The target, a DUF4945 domain-containing protein from Hoylesella saccharolytica: MLLFTASGCYDRDIIDGKEFNHSLPKIENLTCTMRQDTAVLAWNIPTTIPADIRRPIEIKVQVVENDIYRQILTAPEAKSTLKFKTDATKKYRFIVKLFGHIKPQNRLTGESDRIYSEGVIVAQP

The starting design, a 64-residue minibinder: LSELELFVREELRRLMREYGAPPEEFERFFEQALRGVRDMRSREEMEQYIRDFFEFFWNNPPPQ

Structure prediction before any mutation:
């Protein structure tokens, strides 16, 4: 089908949040290894985080258990790993995003200062 | 609609208005949000989950 039927006729006053949000760079070198029933996630923070982002940032991990989006875990910027105890009868994957706040002088009026990266996905081996 | 379903609908709609999300995106989030809160024990836990879940996926919605 050559024509795409976009439902994207947005009212800019109501739905422009997408245009006002910046995206952080993605987390790098994401891995998941198993130590018995514990998933050990490891990552690197990209060096390209813009100067208009407040530090420290956070790492947010969406646990997906049998295709259900469960809890979201948070790690501080200083950590490069996170452990999650799995249930051996279930299948897991993790969606990892950076999370931060835009410095006040760079924030548009009325916009949230909260900003995420795109997610990087890793499944338990 | 069960009480749980009504709660999730109202919370998700409120969050979508807060973030300026198009109302037609509601169904992409609703079913998964409902599945995610089903085992939670408190209103505060459910509210925090729905907010975190929505914020996490607003720019990259979960698959339907």

The site lay mostly on the target's β-strands, where Y69 and the isoleucines I68, I72 and I95 offered nonpolar surface alongside Q62, Y116 and the positively charged K60, R70, K97 and R114. The binder met it mainly with its second and third helices. Each design below was made from, and compared with, the best one so far, called the incumbent. All structures and outcomes were computed, and none was measured in an experiment.

The first design made Y49→W in binder helix 3, where the tyrosine had hydrogen-bonded to the backbone of target Y69. The substitution was predicted to help binding, and the design became the incumbent. In a shifted pose, the tryptophan lay against target Y69 and hydrogen-bonded to the backbone of target R70. A less polar ring resting on the target's tyrosine plausibly supplied the gain.

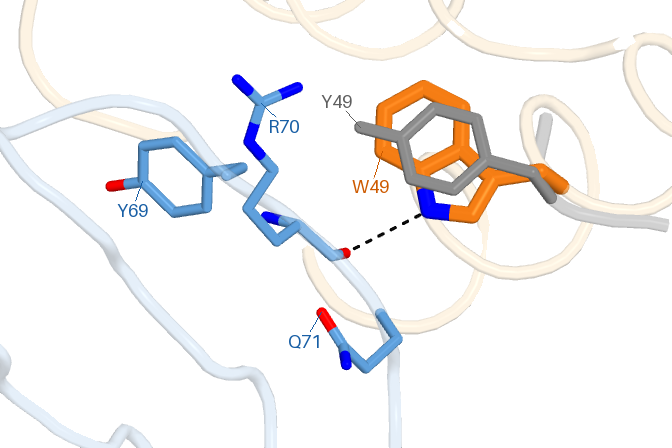
Y49→W beside target Y69, R70 and Q71, with the old side chain in gray, the new one in orange and the target's residues in blue. Here and below, any dashes link polar atoms that lie close in one sampled model; the text goes by what most predictions agree on, which may be fewer bonds.

Q32→R/D39→E/W58→R changed a glutamine touching target Y69, a loop aspartate salt-bridged to target R70, and a tryptophan with no lasting target contact. Carrying these, the binder was severely impaired in predicted binding. It could not be placed reliably on the target, so there were no new contacts to show which substitution was responsible.

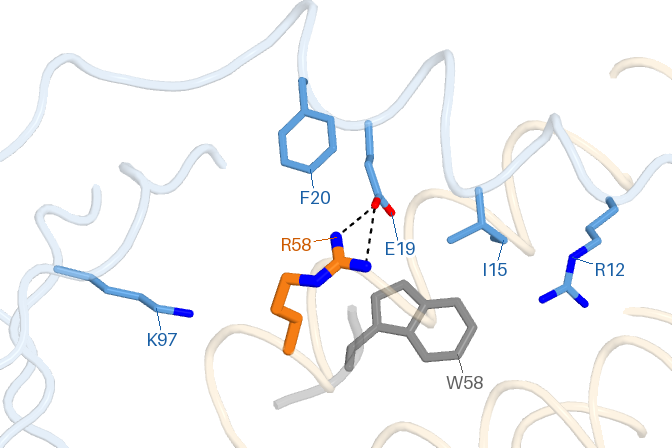
W58→R, with target R12, I15, E19, F20 and K97.

F56→Y added a hydroxyl to a helix 3 ring that sat among target K60, Q62, I72, I95 and K97, its backbone hydrogen-bonded to that last lysine. The model estimated that this greatly diminished binding, and no dependable pose emerged. The pocket probably had trouble accommodating a polar group at the tip of an already enclosed ring.

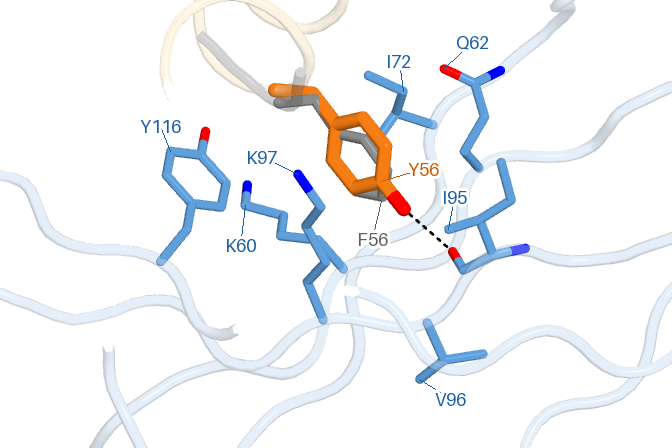
F56→Y among target K60, Q62, I72, I95, K97 and Y116.

D52→E/F53→H/F57→L also lay in helix 3. The aspartate had grazed target I72, both phenylalanines had leaned on target Y69, and binder F57 had also reached target Q62 and I95. The predicted effect on binding was strongly negative, leaving the binder's position uncertain. Losing both phenyl rings may have removed too much nonpolar cover from the target's tyrosine, though the substitutions were not separated.

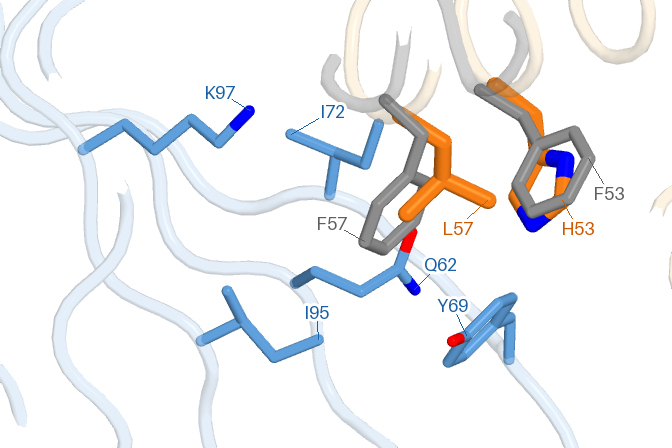
F53→H and F57→L, with target Q62, Y69, I72, I95 and K97.

Next came Q32→R alone, replacing the helix 2 glutamine that rested on target Y69. Computed binding was weaker than the incumbent's. The pose moved, and the arginine still met the tyrosine but found no new partner. A positive charge may have been unwelcome beside this aromatic patch on an already basic surface.

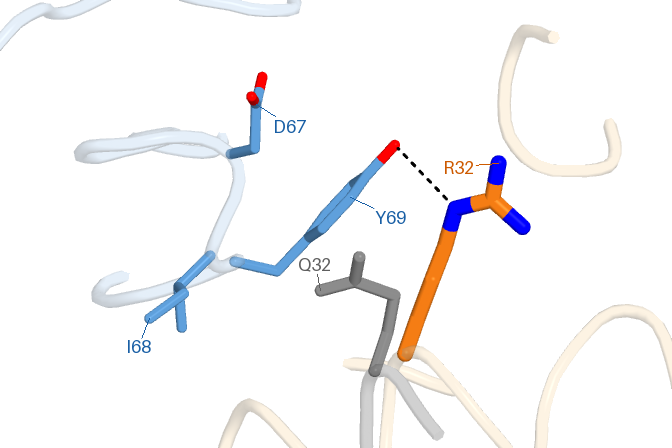
Q32→R near target D67, I68 and Y69.

D52→G removed a binder side chain that only brushed target I72. It was predicted to be detrimental to binding. The glycine kept the same faint contact, so the interface offered no explanation. Glycine's flexibility tends to destabilize helices, and it may have loosened the one carrying the binder's aromatic residues.

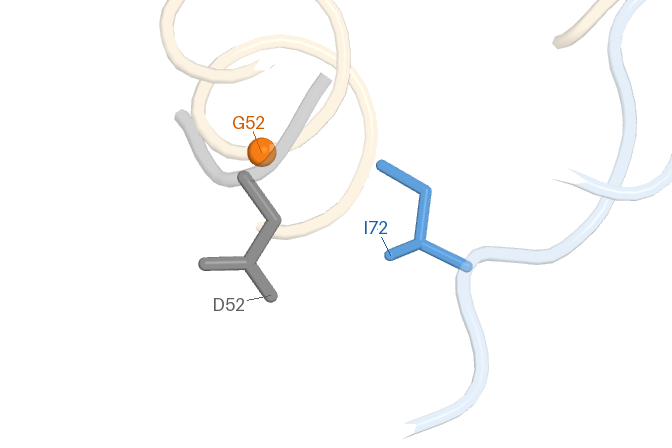
D52→G next to target I72.

Q32→L returned to the binder glutamine lying against target Y69. When binding was modelled, the substitution helped, and it joined W49 in the incumbent. The leucine touched the same tyrosine from an adjusted pose. A compact hydrophobic side chain probably suited the ring better than a polar or charged one.

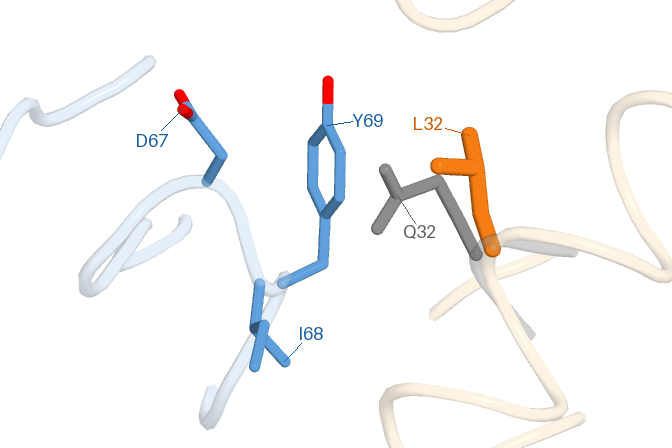
Q32→L near target D67, I68 and Y69.

L32→M exchanged that leucine on target Y69 for a longer, unbranched side chain. With methionine, the binder fell behind the incumbent in predicted binding. The tyrosine contact survived, and the shifted pose even brought binder R35 against target I68 and binder E55 against target R114. Those additions did not explain the loss, but leucine's shape and lower flexibility may have mattered as well as its hydrophobicity.

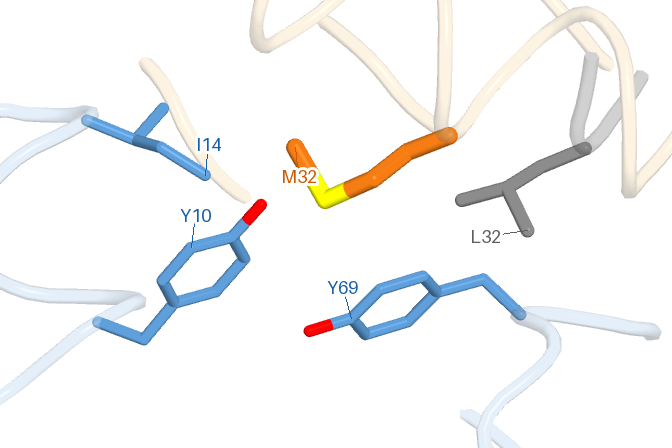
L32→M, with target Y10, I14 and Y69.

G36→N/F53→V/P63→K altered a helix 2 glycine whose backbone hydrogen-bonded to target R70, a phenylalanine set against target Y69, and a tail proline that skimmed the same tyrosine. The model estimated a steep drop in binding and settled on no clear pose. Valine is smaller than phenylalanine and less comfortable in a helix, while asparagine needs room that glycine does not, so more than one cause was plausible.

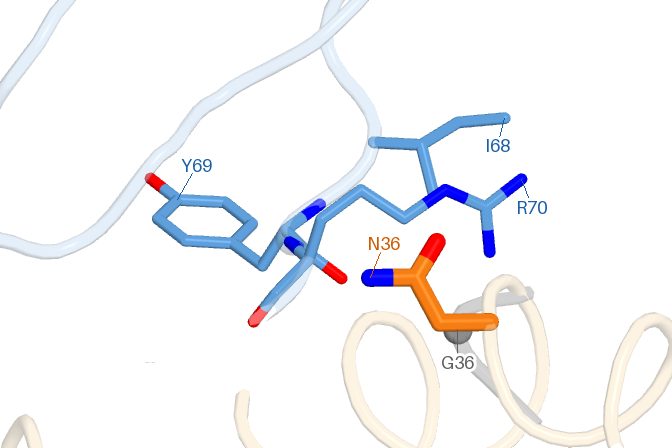
G36→N, with the variant laid onto the earlier design's pose beside target I68, Y69 and R70.

N60→R changed a residue in the loop after binder helix 3 that had made only glancing contact with target K97, S117 and E118. Its computed effect on binding was negative. The pose shifted and the arginine lay against target K18 instead. A positive side chain was probably a poor match for a region lined with lysines.

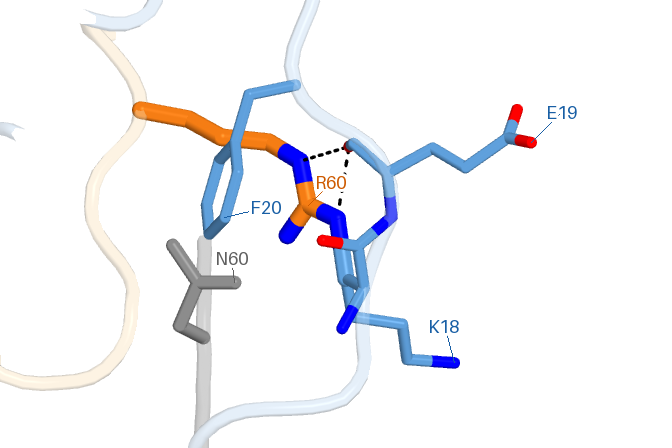
N60→R, with the old binder laid onto the new pose near target K18, E19 and F20.

F53→L/E55→F/F56→W replaced a ring on target Y69, a glutamate that paired with target R114 and touched Y116, and the phenylalanine in the pocket around target I72 and I95. The calculation gave much weaker binding, with no trustworthy arrangement of the complex. Tryptophan may have overfilled the pocket, but giving up a salt bridge and an aromatic contact could also have contributed.

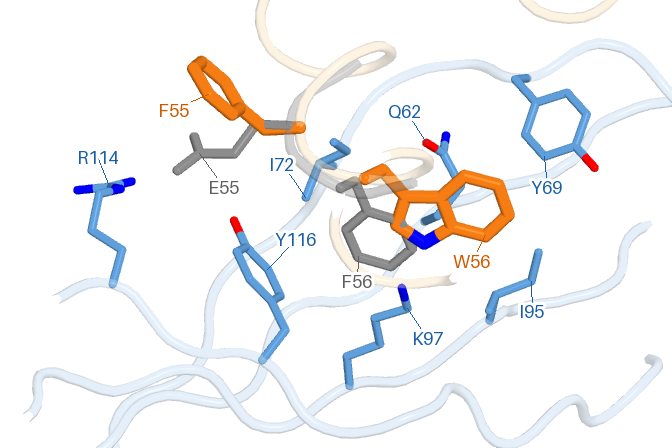
F56→W and E55→F, with the variant laid onto the earlier design's pose among target I72, I95, K97, R114 and Y116.

F53→W/F56→H/P62→L again changed the binder's ring on target Y69 and its pocket phenylalanine, along with a tail proline that had no persistent contact in the incumbent. The combination was predicted to be highly detrimental, and the binding pose was unresolved. Histidine, smaller and more polar than phenylalanine, may have matched the pocket's isoleucines poorly, although its share of the loss was unknown.

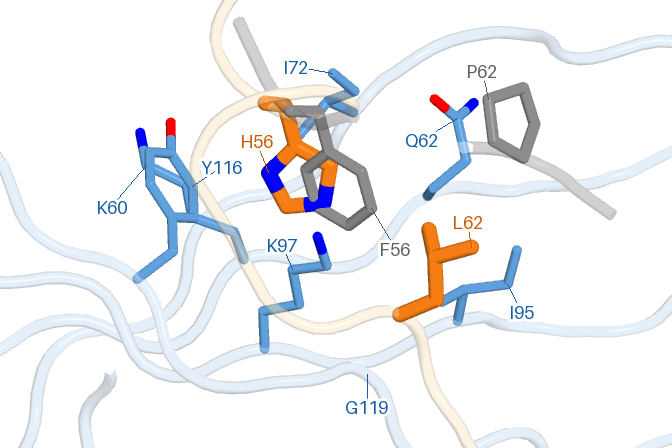
F56→H and P62→L, with the variant laid onto the earlier design's pose near target Q62, I72, I95, K97 and G119.

L6→R/F57→N/N60→D changed a helix 1 leucine with no regular target contact, the phenylalanine against target Q62, Y69 and I95, and the loop asparagine that grazed target K97, S117 and E118. In the prediction, this helped binding greatly, and all three substitutions entered the incumbent.

Binder N57 hydrogen-bonded to target Q62 while staying against Y69. Binder D60 formed a salt bridge with target K97 and a hydrogen bond to the backbone of target G119, while binder R6 stayed off the interface. As the pose moved, binder E55 settled against target R114 and binder F56 against target Y116, and binder G36 lost its bond to target R70. The new polar pairings were the likely source of the gain, consistent with arginine's poor showing at position 60, but no substitution was tested alone.

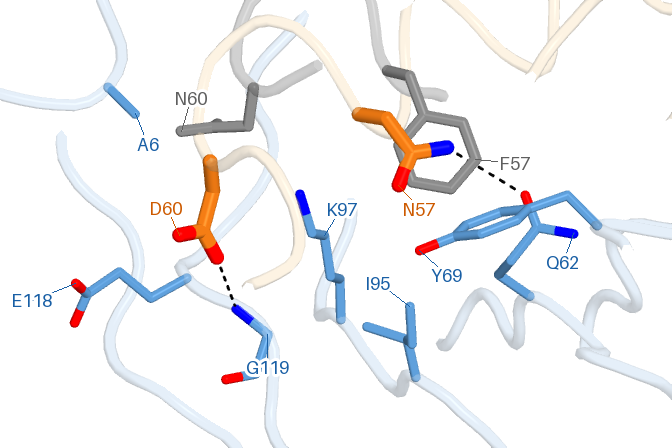
F57→N and N60→D, with target Q62, Y69, I95, K97, E118 and G119.

R35→P/N59→P/P63→G replaced a helix 2 arginine hydrogen-bonded to the backbone of target D67, a loop asparagine just reaching target A6, and a proline resting on target I121. Carrying these, the binder was predicted to bind far less well. In the altered pose, binder P35 touched target I68, binder residues 59 and 63 had no stable contacts, and binder E55 no longer lay against target R114 and Y116. The new prolines may have distorted the backbone that positioned the interface.

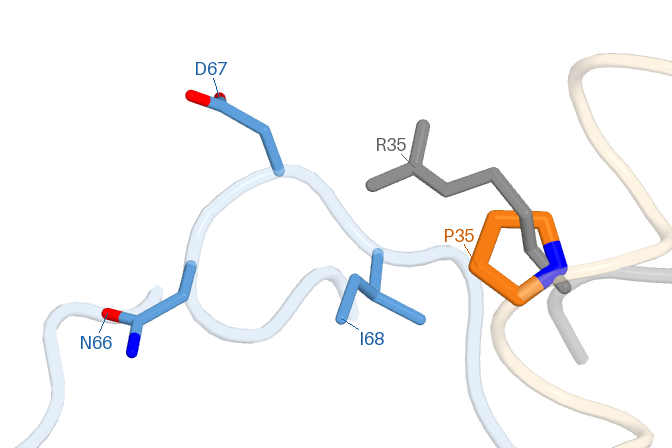
R35→P beside target N66, D67 and I68.

N57→D swapped an amide for a carboxylate at the binder residue that hydrogen-bonded to target Q62 and touched Y69. The model estimated that binding was sharply diminished, and it found no convincing pose. Since the two side chains are nearly the same shape, the likely cause was burying a charge or losing a hydrogen-bond donor. The target's nearby lysines evidently did not make an acid welcome everywhere.

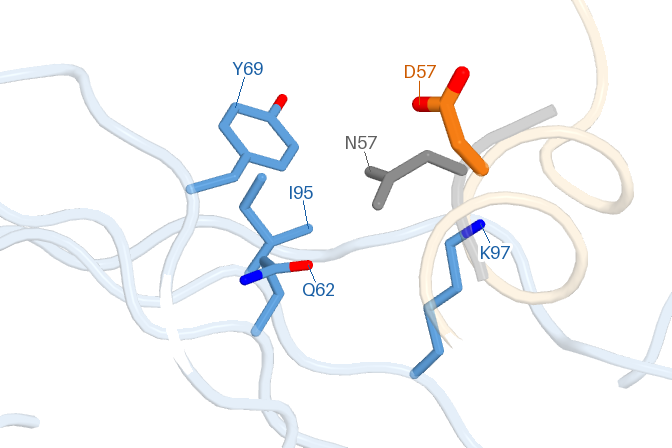
N57→D among target Q62, Y69, I95 and K97.

F56→Y was then tried in the current incumbent, where the phenylalanine contacted target K60, Q62, I72, I95, K97 and Y116. The predicted effect was negative, though less severe than before. The tyrosine kept those neighbors in a shifted pose and added hydrogen bonds to the target backbone at K60, Q62, I95 and K97. These apparently failed to repay the cost of taking a hydroxyl out of water and fitting it into the pocket.

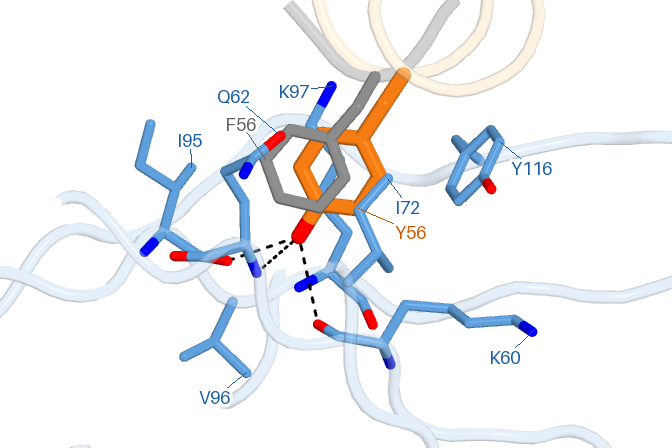
F56→Y, with target K60, Q62, I72, I95, V96, K97 and Y116.

W49→F shrank the binder ring that lay on target Y69 and hydrogen-bonded to the backbone of target R70. Computed binding was essentially unaltered, and the incumbent kept its tryptophan. Phenylalanine touched both target residues without the hydrogen bond, while binder E55 lost its close fit against target R114. This suggested that aromatic contact mattered more at position 49 than the bond or the larger ring.

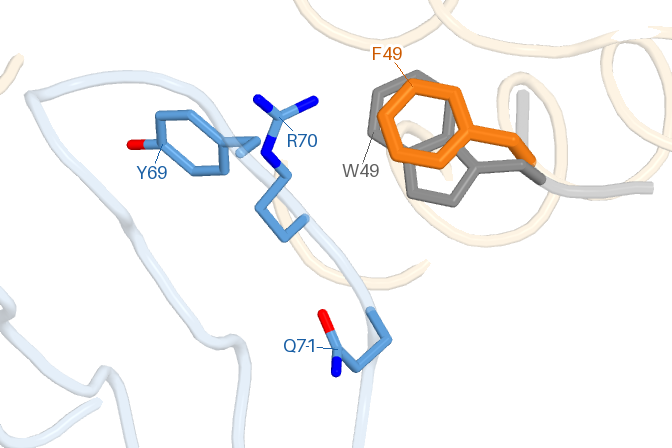
W49→F beside target Y69, R70 and Q71.

R35→P/N59→P/P61→L revisited the arginine bonded to the backbone of target D67 and the asparagine near target A6, now with a loop proline that had no consistent contact. The set was predicted to be very damaging to binding. Binder P35 again met target I68 as the pose shifted, while binder W49 came away from target Y69 and binder E55 lost its packing with target R114 and Y116. Both designs containing R35→P/N59→P had now fared badly, which cast suspicion on the pair without singling out either member.

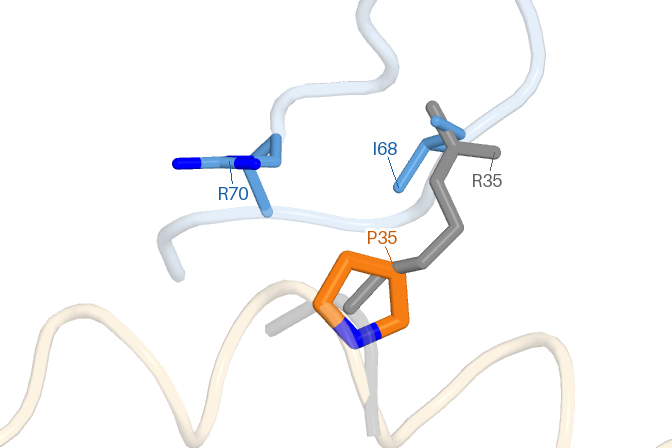
R35→P, with the old binder laid onto the new pose near target I68 and R70.

E11→Q/N59→D/P61→L changed a helix 1 glutamate and the same loop proline, neither in sustained contact with the target, plus the asparagine that skimmed target A6. Modelling indicated that the combination helped binding, and it became the incumbent. Binder Q11 stayed off the interface, D59 lightly touched target K97, and L61 brushed target Y69. Such faint contacts did not account for the gain, though extra negative charge near the lysine may have contributed.

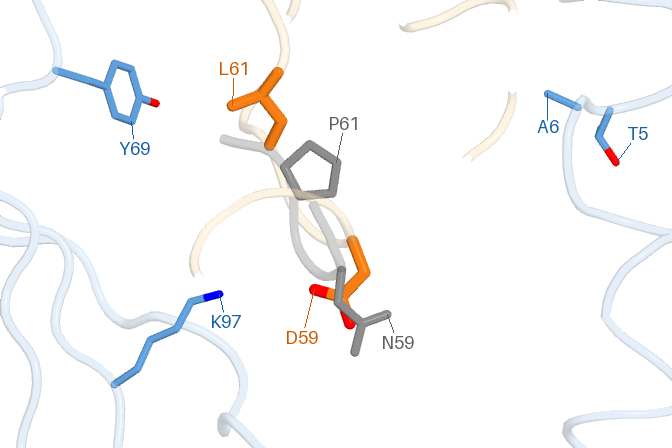
N59→D and P61→L, with target T5, A6, Y69 and K97.

That design was the best overall, with a confidently modelled interface and far better predicted binding than the start. It carried L6→R/E11→Q/Q32→L/Y49→W/F57→N/N59→D/N60→D/P61→L.

Its sequence: LSELERFVREQLRRLMREYGAPPEEFERFFELALRGVRDMRSREEMEQWIRDFFEFNWDDLPPQ

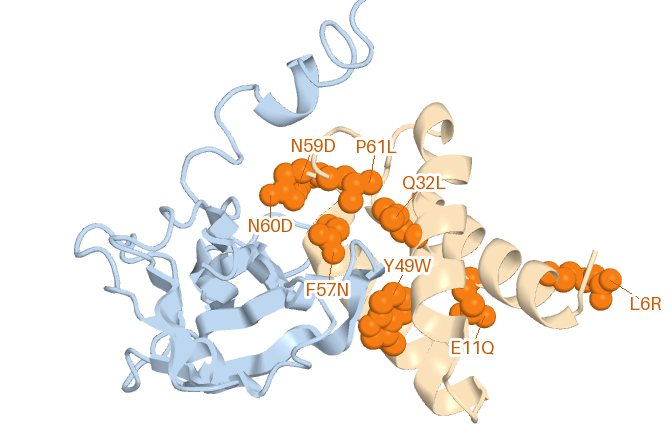
The whole final complex, with the target in pale blue, the binder in pale orange and the side chains that differ from the start as orange spheres.

For this target, the predictions favored a binder built around two nonpolar contacts. One was phenylalanine at binder position 56, in the pocket formed by target K60, Q62, I72, I95, K97 and Y116. Tyrosine there lost ground in both backgrounds, and tryptophan and histidine appeared only in combinations that fared badly. The other was a cluster around target Y69, with leucine at binder position 32, tryptophan or phenylalanine at 49, and the original phenylalanine at 53, which was never changed alone.

Around these, the predictions favored closely matched polar partners: binder E55 with target R114, a neutral N57 with target Q62, and an acidic D60 with target K97 and the backbone of G119, the latter two binder residues having arrived together. Binder R35 on target I68 and binder P62 on target I121 completed the edges. The changes to avoid, by the same predictions, were arginine at binder position 32 or 60, methionine in place of leucine at 32, aspartate at 57, glycine at 52, and prolines introduced together at 35 and 59.